Fitting a nanobody to an acidic surface of PqqD

How does a protein grip a surface where carboxylates, which are costly to pull out of water, lie beside alanines and a glycine that offer little to hold? That is the problem at this site on the pyrroloquinoline quinone biosynthesis peptide chaperone PqqD from Acidobacteriaceae. Every structure and binding outcome here is computed, not measured.

The target sequence is: MIDTSNRVPQLARGCRVQSRNEDETVLLIPEGLLRLKGAAAEILAFVDGQRTVSQITDALQAQYPPEAHAQIAQEVDGFLRSLHQRSVLLFKEA

The starting binder, a 114-residue nanobody, is: QVQLVESGGGLVQVGGSLRLSCVVSGSVKAIFRRGWYRQAPGKRREMVADIANDGRTYYAGSVKGRFTISRDNAKKTSYLQMNNVKPEDTGVYYCRLLSPDTYWGQGTQVTVSS

Here is the predicted structure of the unmutated complex.
């Protein structure tokens, strides 16, 4: 598995996060939209083109007890890779 | 202006139950997570329970099986059901809302007496 922890995720051109209401956040893409479930909207709130994947993970983990930290790391890694595979997110060098 | 208001705190006997409520007044951009934290005298504020917008819950080990977090999105309210309380549950309980900003309530005192 390729290690992206030191890379900086950034949304691709034409993609942006939009809150439709207090309970619904979507990712707008050129082909339409993706509904954001689980922690996805929370993770994307930290995707700013400046933080590395490791820094995003650290910021999220700080809000939870240690027993949740491994799951958070897996969710961040898995979600960002899924967006990369769909070409809606890029990984840049730090 | 967004305010979080806790209620339901007070005195409860060991082994008893208490229900805390937290209502959000005002509008927020999004609701990512709601949580309950507590602070005992001389200790740091610690997470007790948390619920994500998709319903997933997390609990501190010390309260797992005894406390239950829930929410009612229509009422913009979160709840902490505290069962089988112990002396170490004594402290000030704060609700928290993550929306991309973090909001805190003013806190409500829970005192467990023997």
């Amino acid at each position: 598995m390729i290690d992206t922890s030191n890379r900086v995720p950034q949304l691709a051109r034409g993609c942006r996060v939009q809150s439709r209401n207090e309970d619904e956040t979507v990712l707008l893409i050129p082909e339409g939209l993706l509904r954001l479930k689980g922690a996805a909207a929370e993770i994307l709130a930290f995707v700013d083109g400046q933080r590395t994947v490791s820094q995003i993970t650290d910021a999220l983990q700080a809000q939870y007890p240690p027993e949740a930290h491994a799951q958070i790391a897996q969710e961040v890694d898995g979600f960002l890779r899924s967006l990369h595979q769909r070409s809606v997110l890029l990984f840049k060098e730090a | 202006q967004v305010q979080l208001v806790e209620s339901g705190g007070g005195l409860v006997q060991v082994g008893g139950s208490l229900r805390l409520s937290c209502v959000v007044s005002g509008s927020v951009k999004a609701i990512f997570r709601r949580g309950w934290y507590r602070q005992a005298p001389g200790k740091r504020r610690e997470m007790v329970a948390d619920i994500a917008n998709d319903g997933r819950t997390y609990y501190a080990g010390s309260v797992k099986g005894r406390f239950t977090i829930s929410r009612d999105n229509a009422k913009k309210t979160s709840y902490l059901q505290m069962n089988n309380v112990k002396p170490e549950d004594t402290g000030v309980y704060y609700c928290r809302l993550l929306s991309p900003d973090t909001y805190w309530g003013q806190g409500t005192q829970v005192t467990v007496s023997s």

Numbering runs sequentially along each chain and follows no antibody scheme. At the start, the nanobody's first binding loop, CDR1, reaches from target loop residue Glu22 to the helix bearing Glu42 and on to Tyr64. CDR2 meets target Gly38, Tyr64, Ala68 and Glu75, while CDR3 touches target Glu42 and Gln63. Each round mutates the best design so far, the baseline, and is judged against it.

Round 1. Is the I31V+Y58W variant likely to gain or lose affinity?

Result: Likely to gain, and it becomes the baseline. In CDR1, Val31 gives up isoleucine's packing against target Glu22 but keeps the hydrogen bond between their backbones. In CDR2, Trp58 covers target Tyr64 and Ala68 as tyrosine did and also reaches Pro65. Binder Arg33 shifts its packing from target Glu42 to Gln63. The broader ring plausibly suits this nonpolar patch, though the two mutations are not separated here.

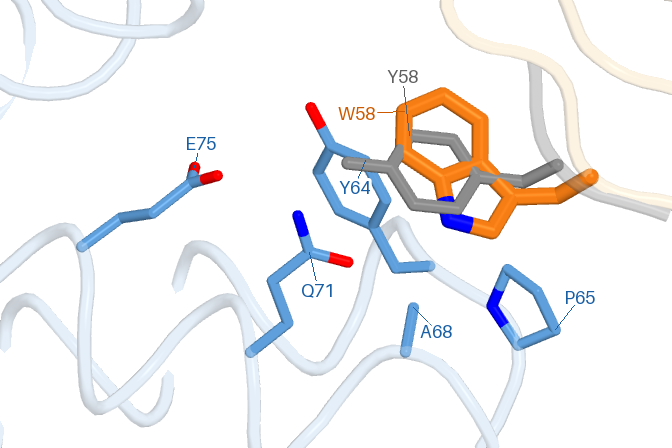
Y58W beside target Tyr64, Pro65 and Ala68, with the old side chain gray, the new one orange and target residues blue. Each close-up shows one of several predicted models, with close polar atoms joined by dashes; a bond that most other predictions lack is treated as absent in the text.

Round 2. Would you rate V31R+F32R+W58Y as positive, negative or null for affinity?

Result: Strongly negative, by prediction. No reliable bound arrangement emerges, so only the old contacts offer clues. Binder Phe32 lay against target Ala41, Glu42 and Ala45, where arginine may pack poorly, and position 58 returns to the smaller ring. Adding positive charge is apparently not enough, even on an acidic site.

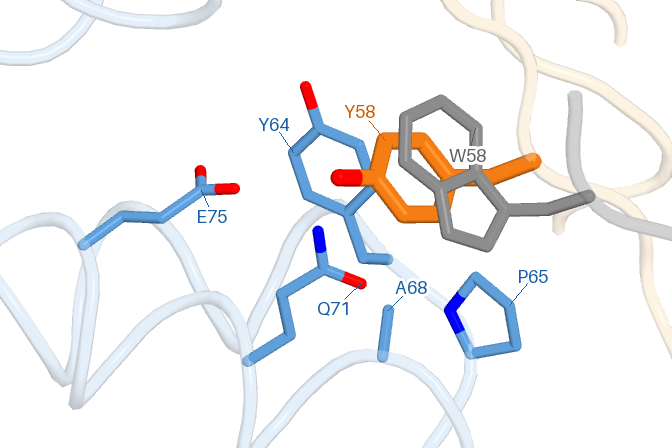
W58Y with target Tyr64, Pro65 and Ala68.

Round 3. What does K29G+A52R+P100K do to the interaction?

Result: It tightens the modelled interaction, and all three mutations carry forward. Binder Ala52 had no steady partner, whereas Arg52 extends from CDR2 along target Gly38, Ala39 and Tyr64 to form a salt bridge with Glu75. Binder Arg56 trades its own bridge to Glu75 for a hydrogen bond to target Gln71, and binder Arg34 gains a bridge to target Glu22. Position 29 still only grazes the target and position 100 has no steady contact, so Arg52 is the likeliest contributor, though it is not tested alone.

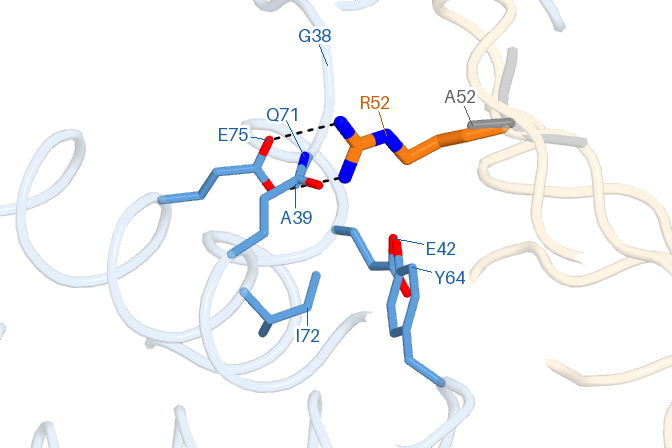
A52R with target Gly38, Ala39, Tyr64 and Glu75.

Round 4. Should we expect G29P+R52K to keep, gain or lose binding?

Result: A large loss is expected, and the complex cannot be placed with confidence. Lysine keeps the charge at 52 but lacks the reach and flat guanidinium group that may fit arginine to target Tyr64 and Glu75. Proline could also distort the CDR1 backbone.

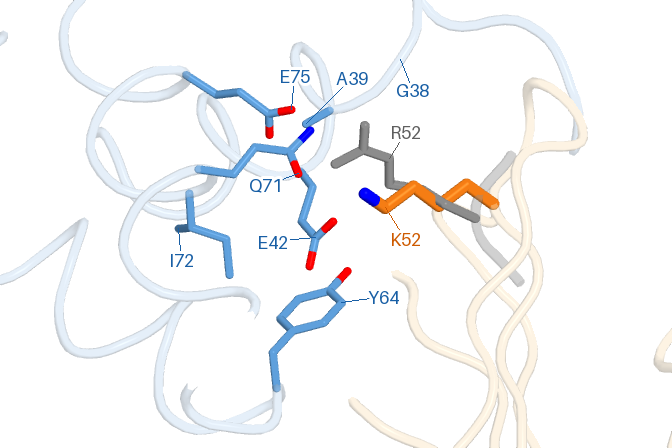
R52K with target Gly38, Tyr64 and Glu75.

Round 5. How is binding affected by R56Q?

Result: Positively, the prediction says, and Gln56 joins the baseline. This CDR2 residue keeps the hydrogen bond to target Gln71 and loses arginine's packing there, so the contacts do not explain the gain. Perhaps a neutral amide sits more comfortably near binder Arg52, now that the latter pairs with target Glu75.

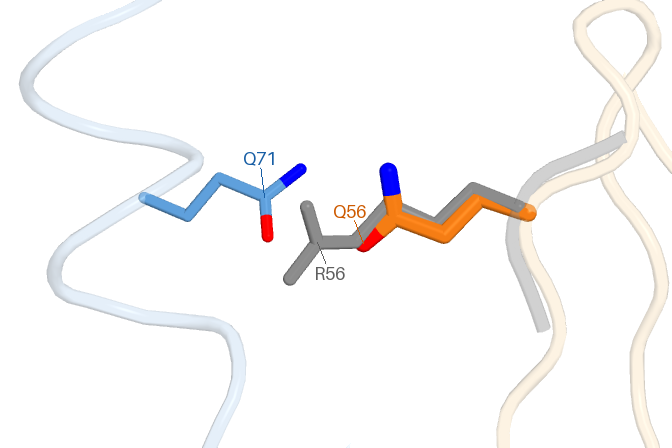
R56Q with target Gln71.

Round 6. Which is predicted to bind more tightly, G29N+V31Y+R52K or the baseline?

Result: The baseline, by far. The variant has no dependable binding geometry. Lysine again replaces the arginine that bridged to target Glu75, and a bulky tyrosine may crowd the spot where binder Val31 met target Glu22. Neither can be separated from the change at 29.

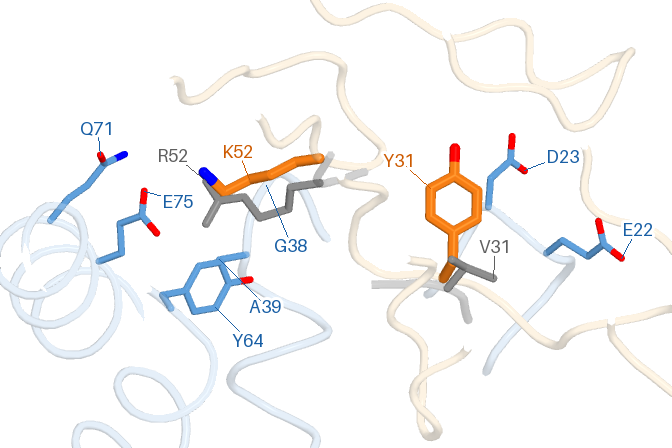
R52K and V31Y with target Glu22, Asp23, Tyr64 and Glu75.

Round 7. Is V28Y likely to gain or lose affinity?

Result: Likely neither, so the baseline stays. In CDR1, Tyr28 packs against target Glu22 and hydrogen bonds to it, where valine only brushed it. However, binder Ala30 loses its backbone bond to target Ser19, and binder Phe32 leaves target Ala45. The gains and losses may cancel.

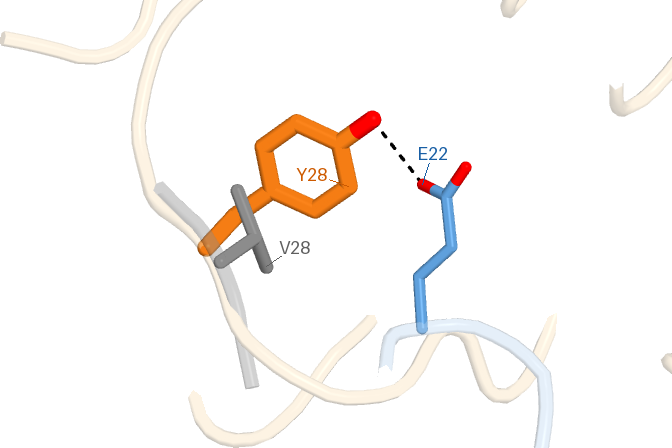
V28Y with target Glu22.

Round 8. Is F32P+N53G+Y59F positive, negative or null for affinity?

Result: Negative, in the prediction. Binder Pro32 still touches target Glu42 but no longer covers Ala41 and Ala45. In CDR2, Gly53 lacks the side chain that hydrogen bonded to the backbone of target Gly38, while position 59 remains marginal. Either loss could matter.

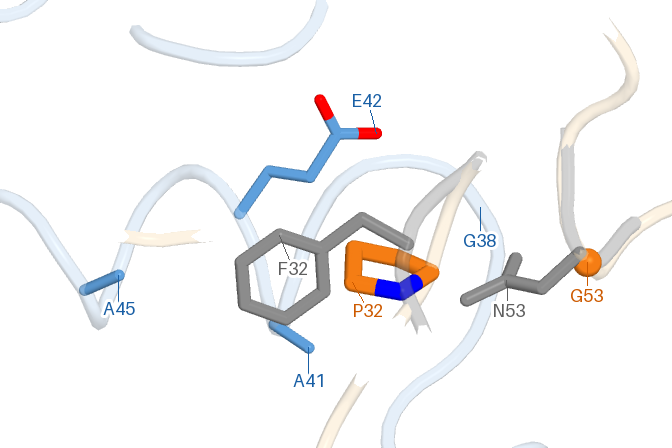
F32P and N53G with target Gly38, Ala41, Glu42 and Ala45.

Round 9. What does G29S+R33M+R52K do to the interaction?

Result: It greatly loosens the modelled interaction. Binder Met33 and Lys52 still rest on target Tyr64, but the salt bridges to target Glu42 and Glu75 are gone, as are the hydrogen bonds from 33 to target Gln63 and Tyr64. Binder Ser29 stays peripheral. This suggests that the arginines' polar tips matter, and that lysine's charge does not guarantee a bridge.

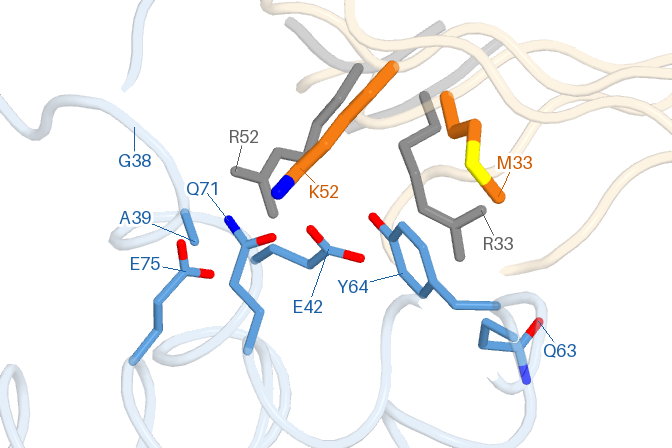
R52K and R33M with target Glu42, Gln63, Tyr64 and Glu75.

Round 10. Is R52S+N53S+W58Y expected to keep, gain or lose binding?

Result: It is expected to lose heavily, with no trustworthy complex to inspect. All three CDR2 side chains shrink. Serine at 52 is probably too short to reach target Glu75, and the other mutations may weaken the hold on target Gly38 and Pro65.

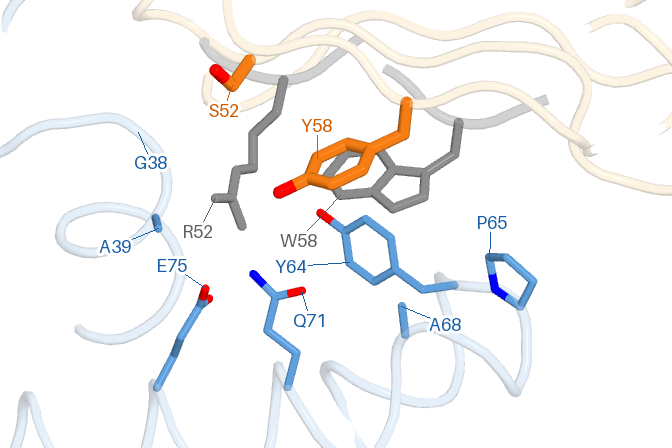
R52S and W58Y with target Tyr64, Pro65, Ala68 and Glu75.

Round 11. How is binding affected by V28G+V31H+R52V+Y59H?

Result: Very negatively, as computed, and the nanobody's placement is uncertain. Valine at 52 cannot form a salt bridge with target Glu75, and the CDR1 changes may disturb the fit around target Glu22. With four mutations together, the cause stays open.

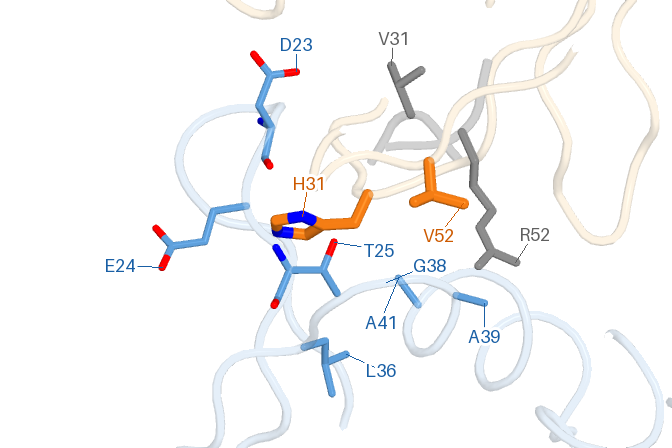
R52V and V31H with target Asp23, Thr25, Gly38 and Ala39.

Round 12. Which should bind more tightly, F32M or the baseline?

Result: Neither; they are predicted to be about equal, and Phe32 stays. Methionine keeps the packing against target Ala41 and Glu42 but misses Ala45. Nearby, binder Ala30 gains a backbone bond to target Asn21, while binder Arg34 loses its bridge to target Glu22. A sizeable nonpolar side chain seems sufficient at 32, even without a ring.

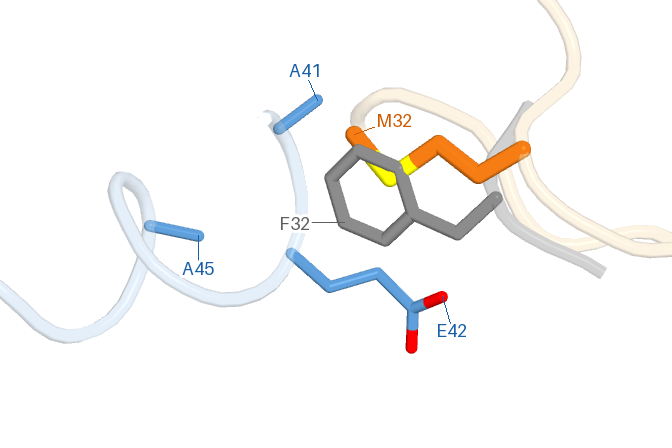
F32M with target Ala41, Glu42 and Ala45.

Round 13. Is W58I likely to gain or lose affinity?

Result: It is predicted to lose a great deal. Isoleucine only skims target Tyr64, Pro65 and Ala68, and binder Arg33 loses its hold on target Gln63. This single mutation isolates position 58, where hydrophobicity alone appears insufficient. Tyrosine covered part of the patch and tryptophan covers more, which points to a need for a broad, flat ring.

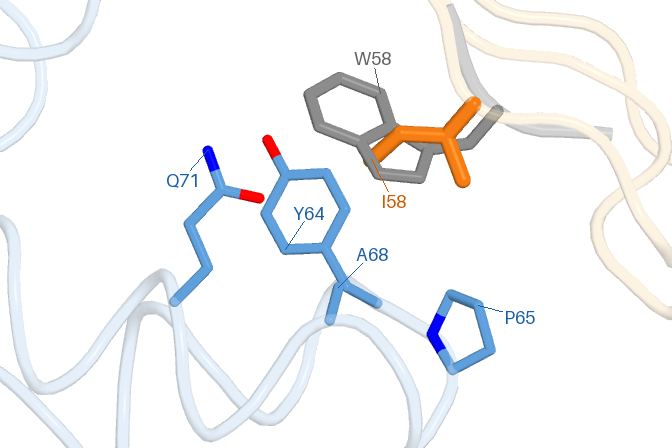
W58I with target Tyr64, Pro65 and Ala68.

Round 14. Would you rate F32T+R52Y+Y59S+L98F as positive, negative or null for affinity?

Result: Strongly negative, by prediction, with no convincing bound structure. Binder positions 59 and 98 made only glancing contact before. Suspicion therefore falls on Thr32, which offers the target helix less nonpolar surface, and Tyr52, which offers target Glu75 no positive charge.

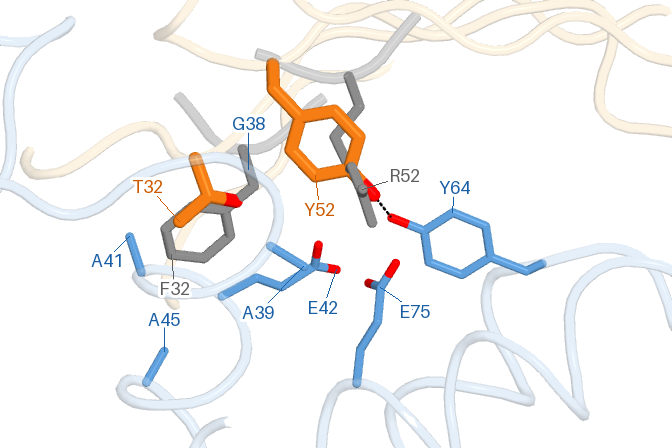
R52Y and F32T with target Ala41, Ala45, Tyr64 and Glu75.

Round 15. What does A30R+R33I do to the interaction?

Result: It loosens the predicted interaction. In CDR1, Arg30 exchanges a backbone bond to target Ser19 for packing and a hydrogen bond at target Asp23. Binder Ile33 still touches target Tyr64 but forfeits the bridge to Glu42 and the hydrogen bonds to Gln63 and Tyr64. The new contacts apparently do not make up for those lost.

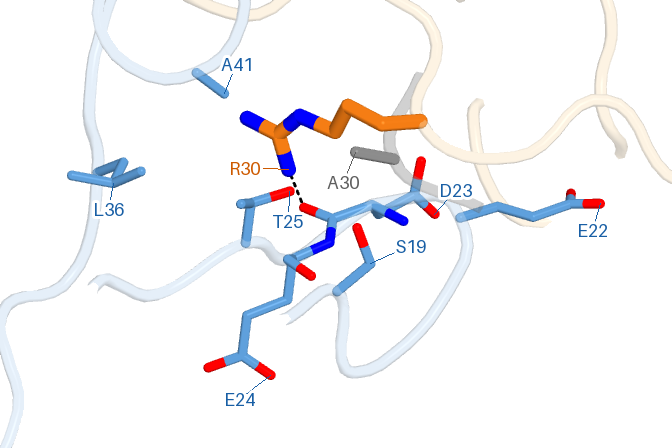
A30R with target Ser19, Glu22 and Asp23.

Round 16. Should we expect L98H to keep, gain or lose binding?

Result: It is expected to keep it, and the baseline is unchanged. In CDR3, leucine only grazed target Glu42 and Gln63, and histidine grazes just Gln63. A position on the rim probably has little to lose by becoming polar.

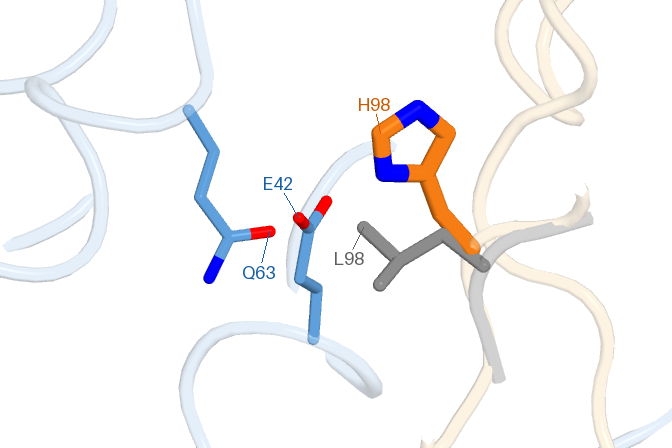
L98H with target Glu42 and Gln63.

Round 17. How is binding affected by F32V+R33Q+R34Y?

Result: Very negatively, in the model. Binder Val32 loses target Ala41 and Ala45. Binder Gln33 keeps a hydrogen bond to target Tyr64, but the bridges from 33 to target Glu42 and from 34 to target Glu22 disappear. Binder Val31 also lets go of Glu22, suggesting that much of CDR1 is unsettled.

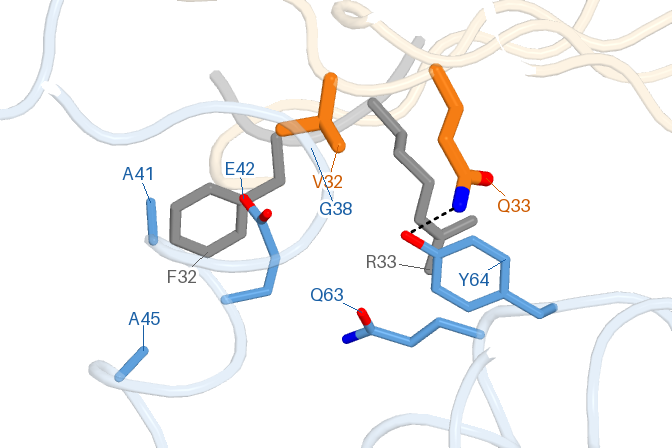
R33Q and F32V with target Ala41, Glu42, Gln63 and Tyr64.

Round 18. Which is predicted to bind more tightly, R34L+D54G or the baseline?

Result: The baseline, by a wide margin. Binder Leu34 cannot bridge to target Glu22, and binder Gly54 no longer rests against target Gly38. The same bridge vanished without evident cost in round 12, so its loss may not be the whole story. Glycine might also make CDR2 too flexible.

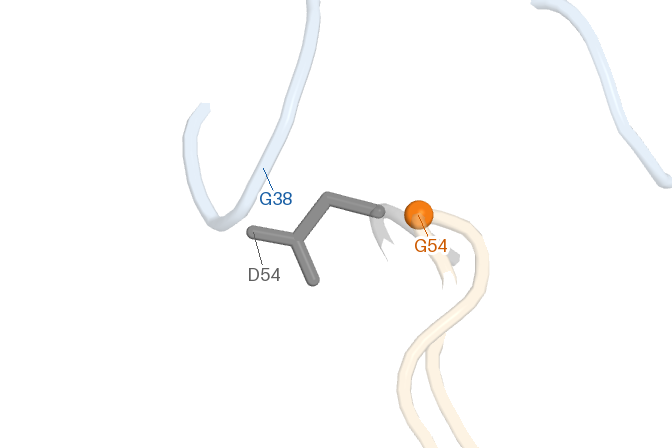
D54G with target Gly38.

Round 19. Is A30S+L98S+S99T+T102D likely to gain or lose affinity?

Result: A gain is predicted, and all four mutations are kept. Binder Ser30 preserves the backbone bond to target Ser19, and its small hydroxyl adds hydrogen bonds to target strand residues Ser19 and Thr25. None of the three new CDR3 residues contacts the target steadily. Ser30 is the most visible explanation, although indirect CDR3 effects remain possible.

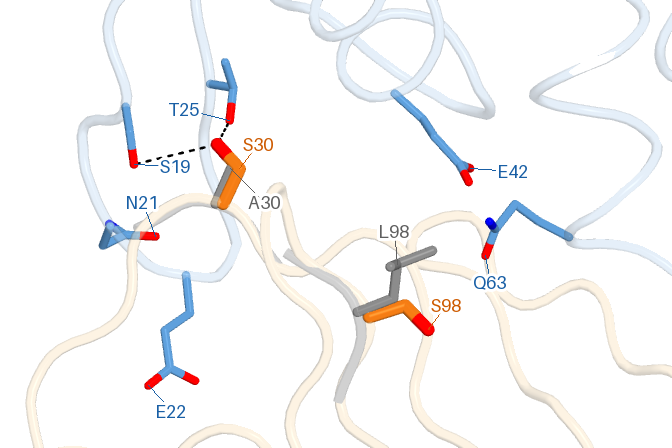
A30S and L98S with target Ser19, Thr25, Glu42 and Gln63.

The round 19 design is the best overall, with a confidently modelled interface and far better predicted binding than the start. It carries K29G+A30S+I31V+A52R+R56Q+Y58W+L98S+S99T+P100K+T102D.

Its sequence is: QVQLVESGGGLVQVGGSLRLSCVVSGSVGSVFRRGWYRQAPGKRREMVADIRNDGQTWYAGSVKGRFTISRDNAKKTSYLQMNNVKPEDTGVYYCRLSTKDDYWGQGTQVTVSS

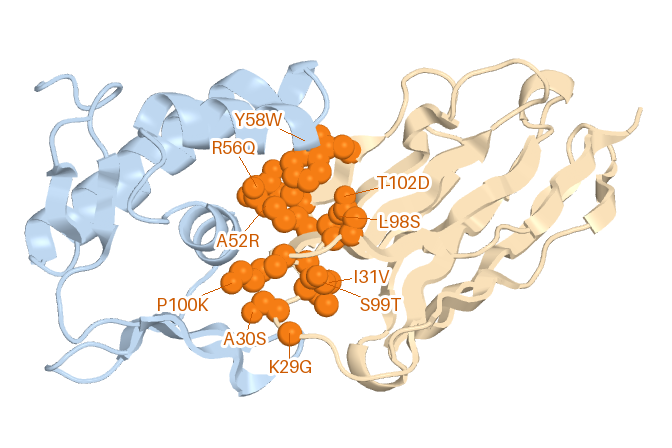
The final complex, with the target pale blue, the binder pale orange and side chains that differ from the start as orange spheres.

What does this target want from a binder? The predictions favor an interface carried by CDR1 and CDR2, with arginines at binder positions 33 and 52 that lie against target Tyr64 and pair with Glu42 and Glu75, respectively. They favor tryptophan at 58 over target Tyr64, Pro65 and Ala68, and a large nonpolar residue, phenylalanine or methionine, at 32 against the helix around target Ala41.

Around those anchors, the favored design has binder Ser30 bonding to target Ser19 and Thr25, and a neutral Gln56 facing target Gln71. Binder Val31 and Arg34 hold target Glu22, while binder Asn53 and Asp54 meet target Gly38. Binder positions 28 and 98 tolerate some change. The predictions argue against an aliphatic replacement such as isoleucine at 58. From combined mutations only, they also argue against small or charged residues at 32, glycine at 53 or 54, and giving up the arginines at 33, 34 or 52, even for lysine at 52.